Client: The target is an ABM domain-containing protein: MTGVVEVVTFRLAEGFTEMDVAKTCEGINTLLETQAGFQYRSQSHDGKGNWFDIIYWENMQAAHAGSAVFMEHPAGKALCTLIDENTCVVRHMPVLTSTMACEASNQSA

The starting minibinder is: GKEKLEKARKAYLEALPLVVEYFEKRGYDVSLAPDAKEALEKAKTPEELKLAIAAFVYSIPDVTLAEGKKAWESVEEFVEKAVS

Structure prediction before any mutation:
Amino acid sequence: MTGVVEVVTFRLAEGFTEMDVAKTCEGINTLLETQAGFQYRSQSHDGKGNWFDIIYWENMQAAHAGSAVFMEHPAGKALCTLIDENTCVVRHMPVLTSTMACEASNQSA
Amino acid sequence: GKEKLEKARKAYLEALPLVVEYFEKRGYDVSLAPDAKEALEKAKTPEELKLAIAAFVYSIPDVTLAEGKKAWESVEEFVEKAVS
């Protein structure tokens, strides 16, 4: 697999909660599904206020272009307004190996 | 028009090395700079120029969103003045 993983880490700005972040998910997922080379997104936190947004792309160019579009798009800006900007950093890295359990035809179970 | 596009391209190409120097001096990995320059040279619309710089600034490893936005805004102000 020659893909790229994007890892964004951040903390929320004061006054925002997990519920506020959850409200941004549908818009961001809709945006990402339109981006060339987008493969997968997972967002999580460690229960200690540290958030992790992990995104897989087909290649480095797609990842960089996707980040640029995200920052300029209203769906991306909606999440960015919740983030403490001094804590948010990104890395893009080639995927060296990957393995995924098969989730064939049953997506709701 | 095309004349405004070339003015903008020239302004972005002038701004890029300044942004590169700013982050490189602070220890950041600016190895994407050649790709950004190539994207600026190949861009065919003002939006493509804008996205080329955004892709560079927002993809520098470990630069905070706050610093990335500040650098982005500084470049955009420079370009707006250069083409107005």

Consultant: Every structure and outcome here is computed, with no experimental confirmation.

Client: I'd welcome your opinion on whether Y58F/D62G pushes the binder's predicted affinity up or down.

Consultant: Down, a long way. Binder Phe58 still rests on target Met71, but replacing binder Asp62 removes a salt bridge to target Arg91 and a backbone hydrogen bond to target Val90. New packing elsewhere on target His64 and Met71 apparently doesn't compensate. The starting design remains our template, the best so far.

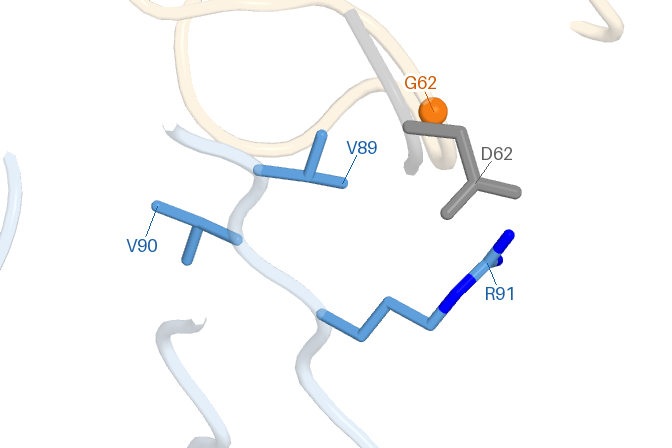
D62G beside target Val89, Val90 and Arg91, with the old side chain gray, the new orange and target residues blue. Dashes in these pictures mark polar contacts in a single prediction; some don't hold up in repeat predictions, and the text doesn't count them.

Client: In the model, does A55L/L65N/A66S tighten or loosen the complex?

Consultant: It loosens it greatly, leaving no reliable pose. Binder Leu65 normally sits among target Met71, Cys80, Glu85 and Cys88. Polar asparagine probably suits that largely greasy pocket poorly, though the other substitutions may contribute.

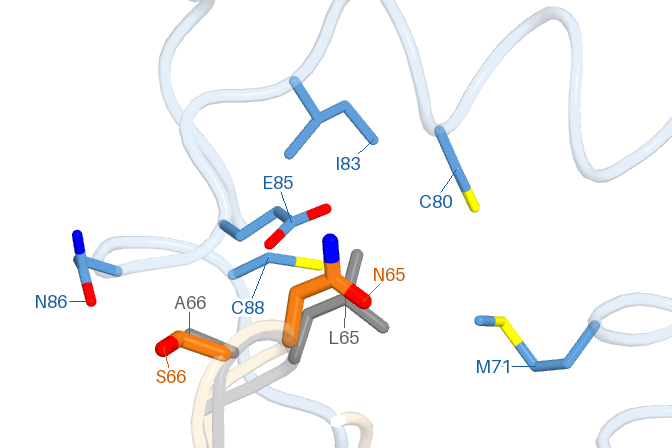
L65N/A66S laid onto the template's pose, near target Met71, Glu85, Asn86 and Cys88.

Client: If I60L/P61V/D62Q were made, would predicted binding suffer?

Consultant: Yes, severely, and the binder's placement becomes uncertain. These loop residues lie beside target Val90 and Arg91 in the template. Losing proline's rigidity or aspartate's charge could unsettle that arrangement.

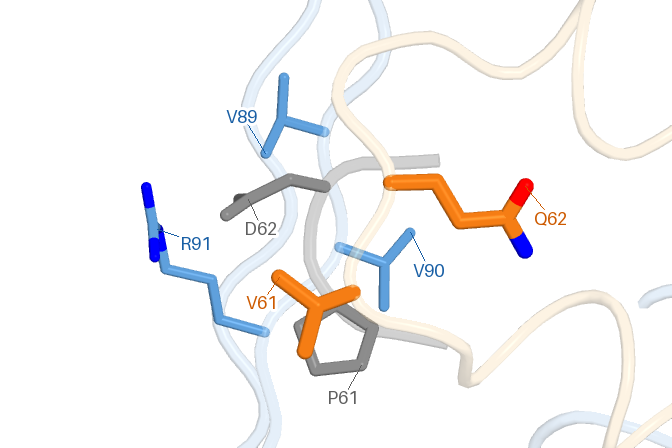
P61V/D62Q with target Val89, Val90 and Arg91.

Client: Does L51A/L65K/A66K push expected affinity up or down?

Consultant: Far down, with no dependable pose. Alanine shortens binder Leu51, which covers target Ala68 and Val69, while binder Lys65 would bring charge into the greasy pocket. Either could be costly.

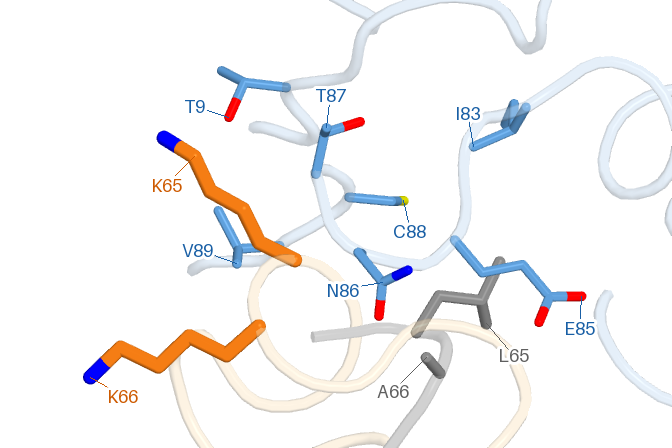
L65K/A66K laid onto the template's pose, near target Ile83, Glu85, Asn86 and Cys88.

Client: Does K50S/A54G tighten or loosen the modelled complex?

Consultant: It loosens it. Binder Ser50 loses lysine's faint contact with target Glu72, and binder Gly54 only grazes target Ala68, where alanine fits snugly. Glycine may also weaken the helix, but contacts shift elsewhere too, blurring the cause.

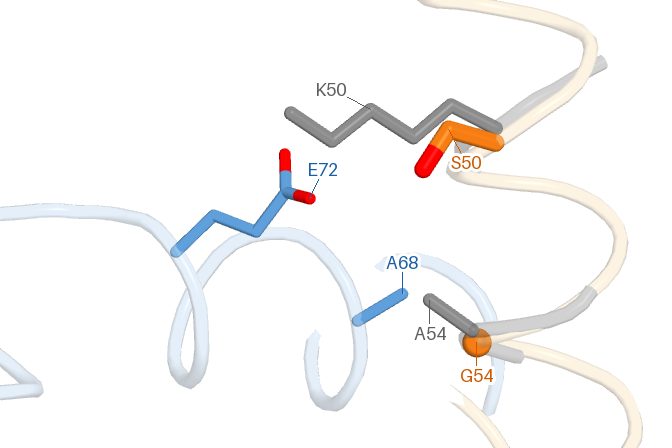
K50S/A54G with target Ala68 and Glu72.

Client: Would predicted binding suffer with L51F/A66F?

Consultant: Yes, badly, and no trustworthy pose emerges. Binder Leu51 normally lies against target Ala68 and Val69, and binder Ala66 against target Glu85 and Asn86. An aromatic ring may be too bulky at either site.

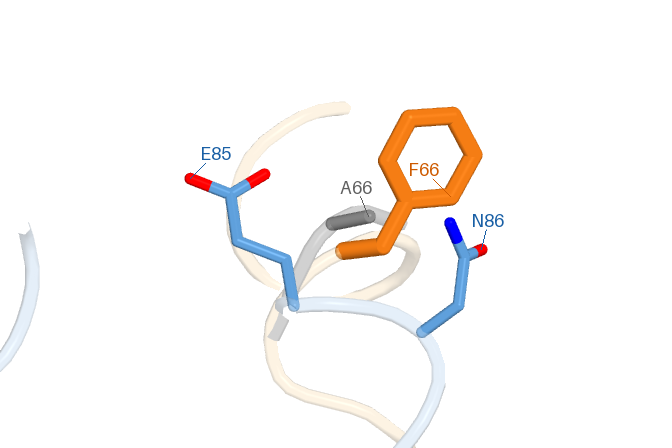
A66F with target Glu85 and Asn86.

Client: Which way does Y58Q/L65N/K69Q move computed affinity?

Consultant: Sharply down, without a settled pose. The binder gives up Tyr58 and Leu65, both against target Met71, plus the charge that pairs its Lys69 with target Glu85. Neutral amides presumably replace neither kind of interaction.

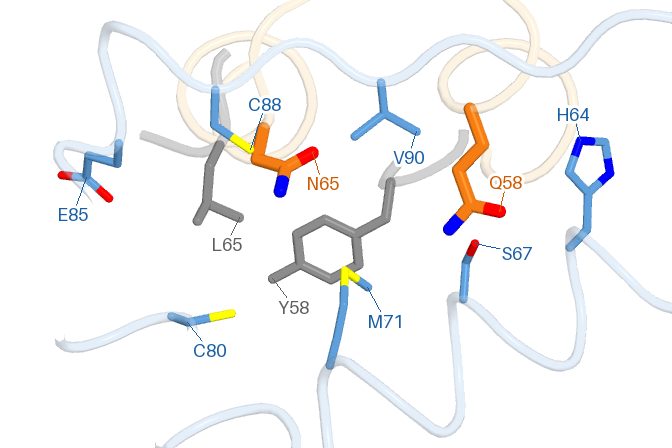
Y58Q/L65N with target residues including Met71, Cys80, Glu85 and Cys88.

Client: In the model, does A54M/V63A tighten or loosen the complex?

Consultant: It tightens it, so this mutant becomes the template. Binder Met54 keeps alanine's contact with target Ala68 and extends to target Met71 and Glu72. Binder Ala63, like valine, only brushes the target. The longer side chain's reach is the likelier explanation, although the substitutions aren't separated.

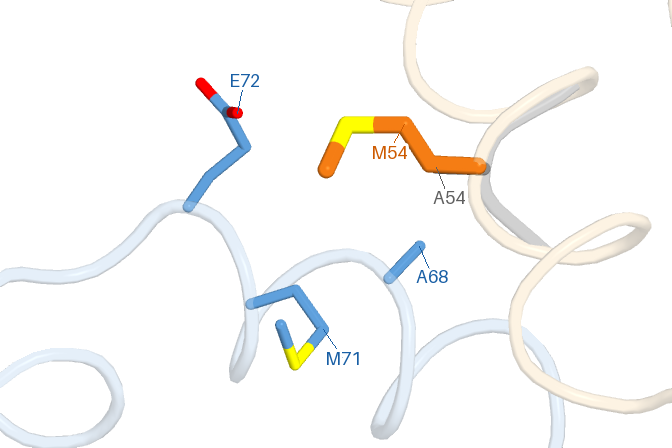
A54M with target Ala68, Met71 and Glu72.

Client: If P34A/L51V/T64D were made, would predicted binding suffer?

Consultant: Yes, greatly, and the pose becomes unreliable. In the template, binder Pro34 meets target His64, binder Leu51 covers target Ala68 and Val69, and binder Thr64 meets target Asn86. Smaller side chains may lose packing, and aspartate may repel target Glu85.

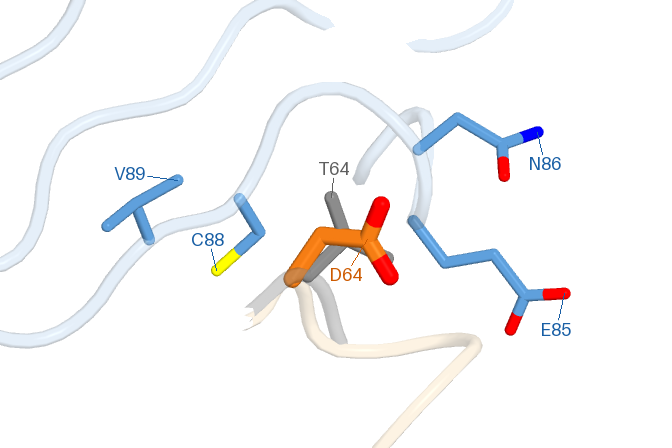
T64D with target Glu85, Asn86, Cys88 and Val89.

Client: Does Y58L/A63W/A66R send expected affinity up or down?

Consultant: Well down, a large loss with no clear placement. The binder loses the Tyr58 ring against target Met71, while much larger residues replace its Ala63 and Ala66. Crowding near target Glu85 through Val90 is plausible.

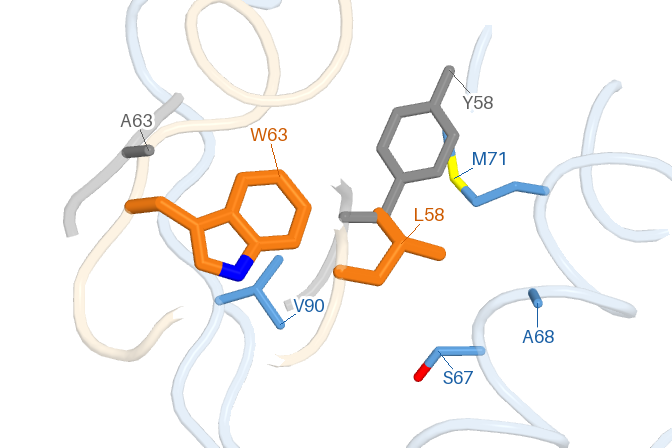
Y58L/A63W with target Ser67, Ala68, Met71 and Val90.

Client: Is the modelled complex tighter or looser with G68M/A82L?

Consultant: Tighter, and both substitutions join the template. Binder Met68 lightly touches target Val90, where glycine has no lasting contact. Binder position 82 makes no steady target contact either way. Replacing glycine may also stabilize the helix, but these contacts alone explain little.

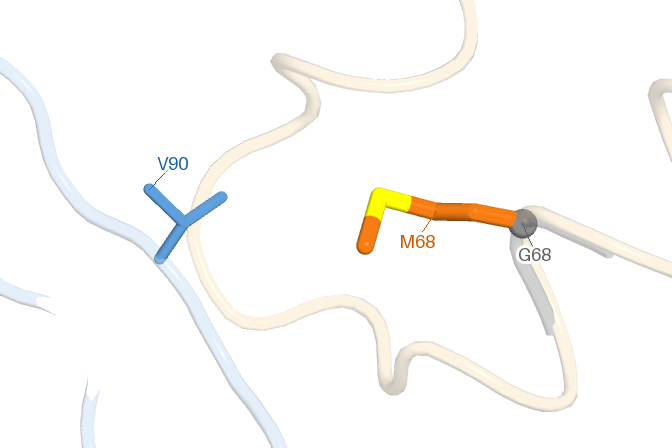
G68M with target Val90.

Client: Would L32V/A63L hurt predicted binding?

Consultant: Yes, severely, leaving the pose unresolved. Valine shortens binder Leu32, which leans on target His64. Binder Ala63 only skims target Cys88 and Val89, so leucine might instead disturb the binder's own loop.

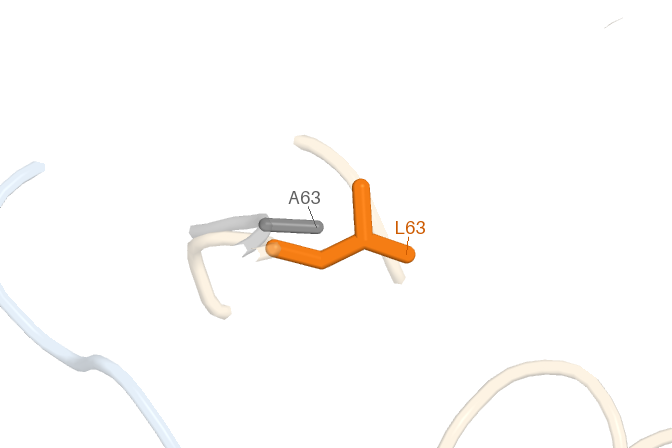
A63L, with no target residue close enough to draw.

Client: What's your view on D62V/T64V: predicted affinity up or down?

Consultant: Far down. Binder position 62 trades its salt bridge with target Arg91 for packing there and a backbone bond to target Val90. Binder Val64 still meets target Asn86, but binder Leu65 loses its backbone bond to target Glu85. Threonine's hydroxyl may help organize that stretch, though it isn't tested alone.

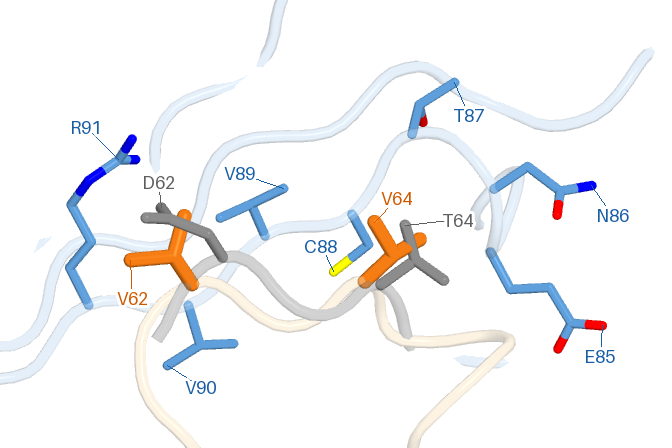
D62V/T64V with target Glu85 through Arg91.

Client: Does Y58F/I60L/D62Q tighten or loosen the computed complex?

Consultant: It loosens it. Binder Phe58 stays on target Met71, and binder Leu60, like isoleucine, grazes target Val90. Binder Gln62 touches target Arg91 without the salt bridge. The missing charge or tyrosine's missing hydroxyl could matter.

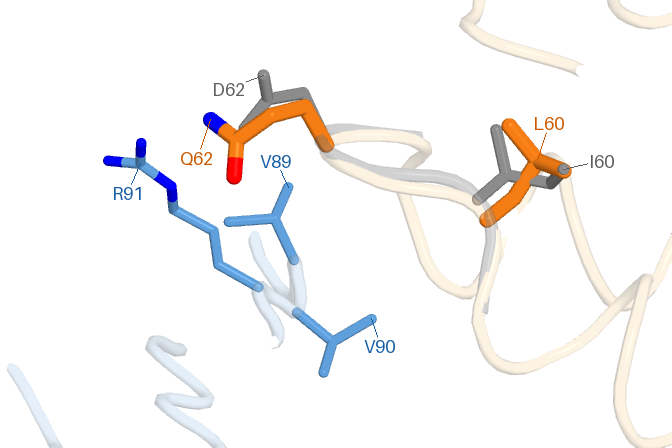
I60L/D62Q with target Val89, Val90 and Arg91.

Client: If L51R/L65W were made, would predicted binding suffer?

Consultant: Yes, heavily. Binder Trp65 keeps leucine's backbone bonds and adds contacts with target Phe70, Cys80 and Ile83, while binder position 51 shifts from target Ala68 to Val69. More contact needn't mean a better fit: the ring may strain the pocket, or arginine may suit its nonpolar patch poorly.

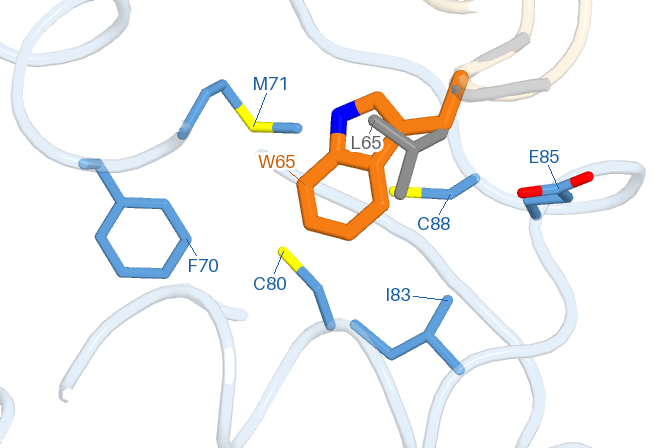
L65W with target Phe70, Met71, Cys80, Ile83, Glu85 and Cys88.

Client: Does A55V/L65V push modelled affinity up or down?

Consultant: Steeply down. Binder Val55 still meets target His64, and binder Val65 stays in the pocket but loses the backbone bond to target Glu85. The binder's Leu32 and Leu51 lose packing, although its Tyr58 and Trp72 gain contacts. Valine branches close to the backbone and may sit awkwardly in these helices.

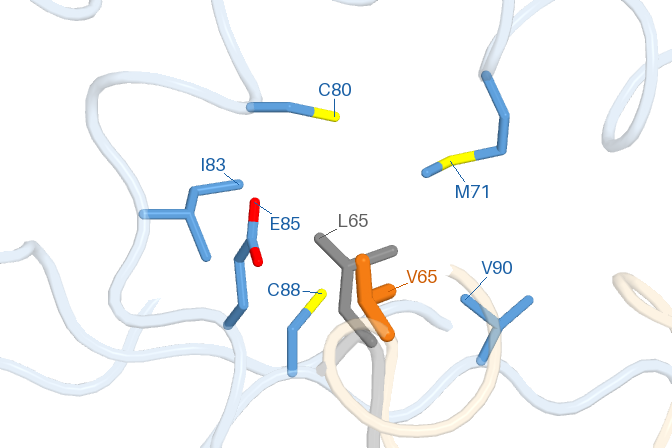
L65V with target residues including Met71, Glu85 and Cys88.

Client: In the model, does I60R/D62G/W72M tighten or loosen the complex?

Consultant: It tightens it, giving a new template. Binder Gly62 gives up the salt bridge to target Arg91 and gains a backbone bond to target Val90. Binder Arg60 only brushes target His64 and Val90, binder Met72 has no steady contact, and binder Leu32 leaves target His64. The salt bridge is evidently dispensable here. Since Y58F/D62G fares so differently, glycine's effect probably depends on the residues around it.

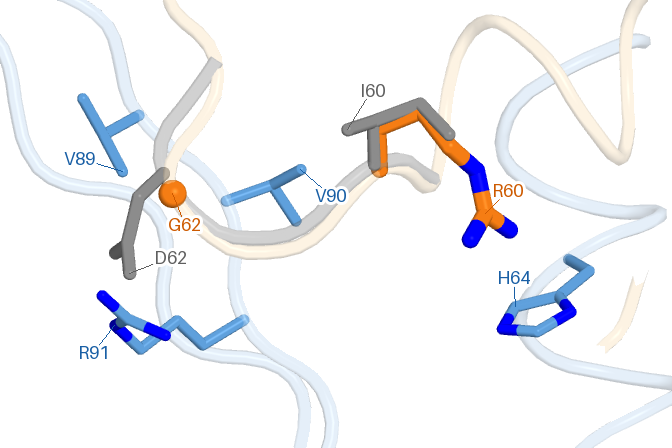
I60R/D62G with target His64, Val89, Val90 and Arg91.

Client: Would predicted binding suffer with Y58Q/A66R?

Consultant: Yes, greatly. Binder Arg66 adds a salt bridge to target Glu85 and a hydrogen bond to target Asn86. But binder Gln58 loses tyrosine's firm contact with target Met71, and the binder's Leu51, Met54 and Ser59 also lose packing. Those losses probably outweigh the polar gains.

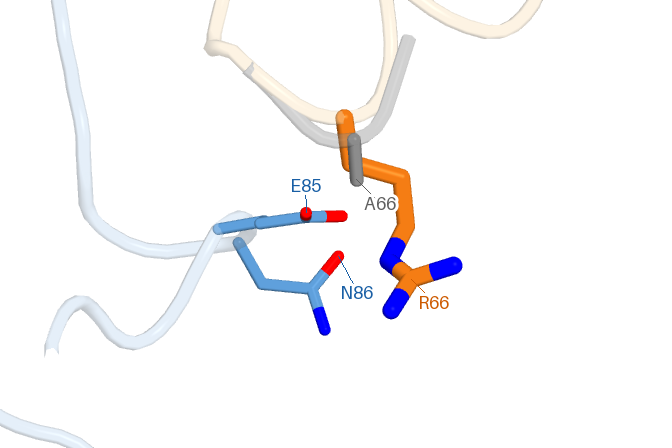
A66R with target Glu85 and Asn86.

Client: Does K50R/A55T/A66L move expected affinity up or down?

Consultant: Far down. Binder Arg50 keeps lysine's salt bridge to target Glu72, binder Thr55 stays on target His64, and binder Leu66 keeps alanine's contacts with target Glu85 and Asn86. The contacts don't explain this loss.

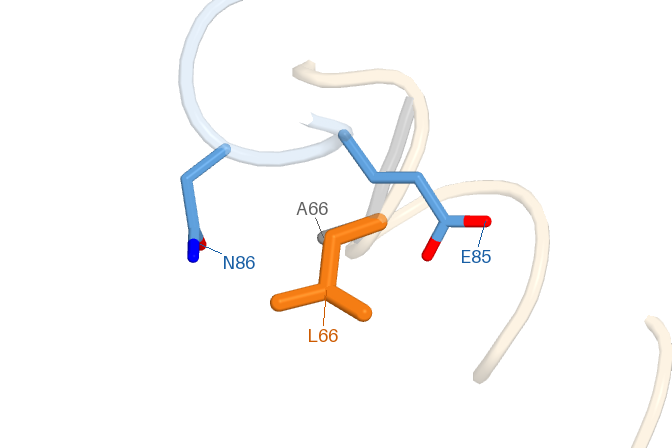
A66L with target Glu85 and Asn86.

Client: Which design comes out best overall?

Consultant: The template carrying A54M/I60R/D62G/V63A/G68M/W72M/A82L, which has a confidently modelled interface and is predicted to bind far better than the start: GKEKLEKARKAYLEALPLVVEYFEKRGYDVSLAPDAKEALEKAKTPEELKLAIMAFVYSRPGATLAEMKKAMESVEEFVEKLVS

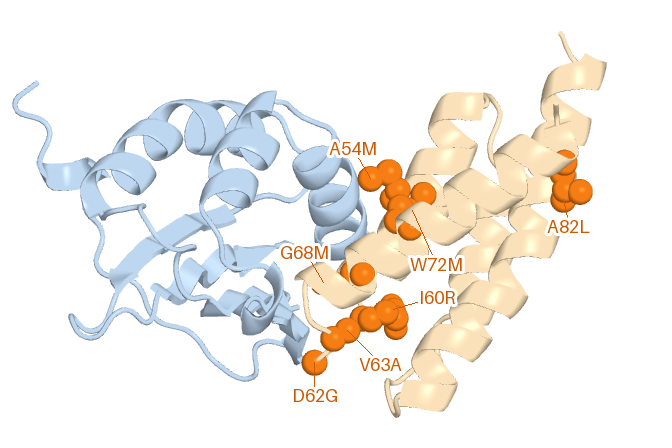
The whole final complex, with the target pale blue, the binder pale orange and side chains that differ from the start as orange spheres.

Client: What does this target want from a binder?

Consultant: The predictions favor nonpolar packing along the target helix, paired with backbone hydrogen bonds nearby. Binder Leu51 and Met54 cover target Ala68, binder Tyr58 lays its ring on target Met71, and the binder's small Ala55 and Ser59 meet target His64. Binder Leu65 fills the pocket by target Met71 and Cys88, and binder Met68 rests on target Val90.

The backbone bonds run from binder Gly62 to target Val90, and from binder Leu65 and Ala66 to target Glu85, with binder Leu65 also bonding to target Cys88. Around them, the predictions favor alanine at binder positions 63 and 66 and threonine at 64. The binder's Lys50 and Lys69 supply positive charges for target Glu72 and Glu85.

They disfavor mutants that replace binder Leu51, Tyr58 or Leu65, or enlarge binder Ala55, Ala63 or Ala66, even when new contacts appear. Every mutant combines substitutions, so each single-position preference remains an inference.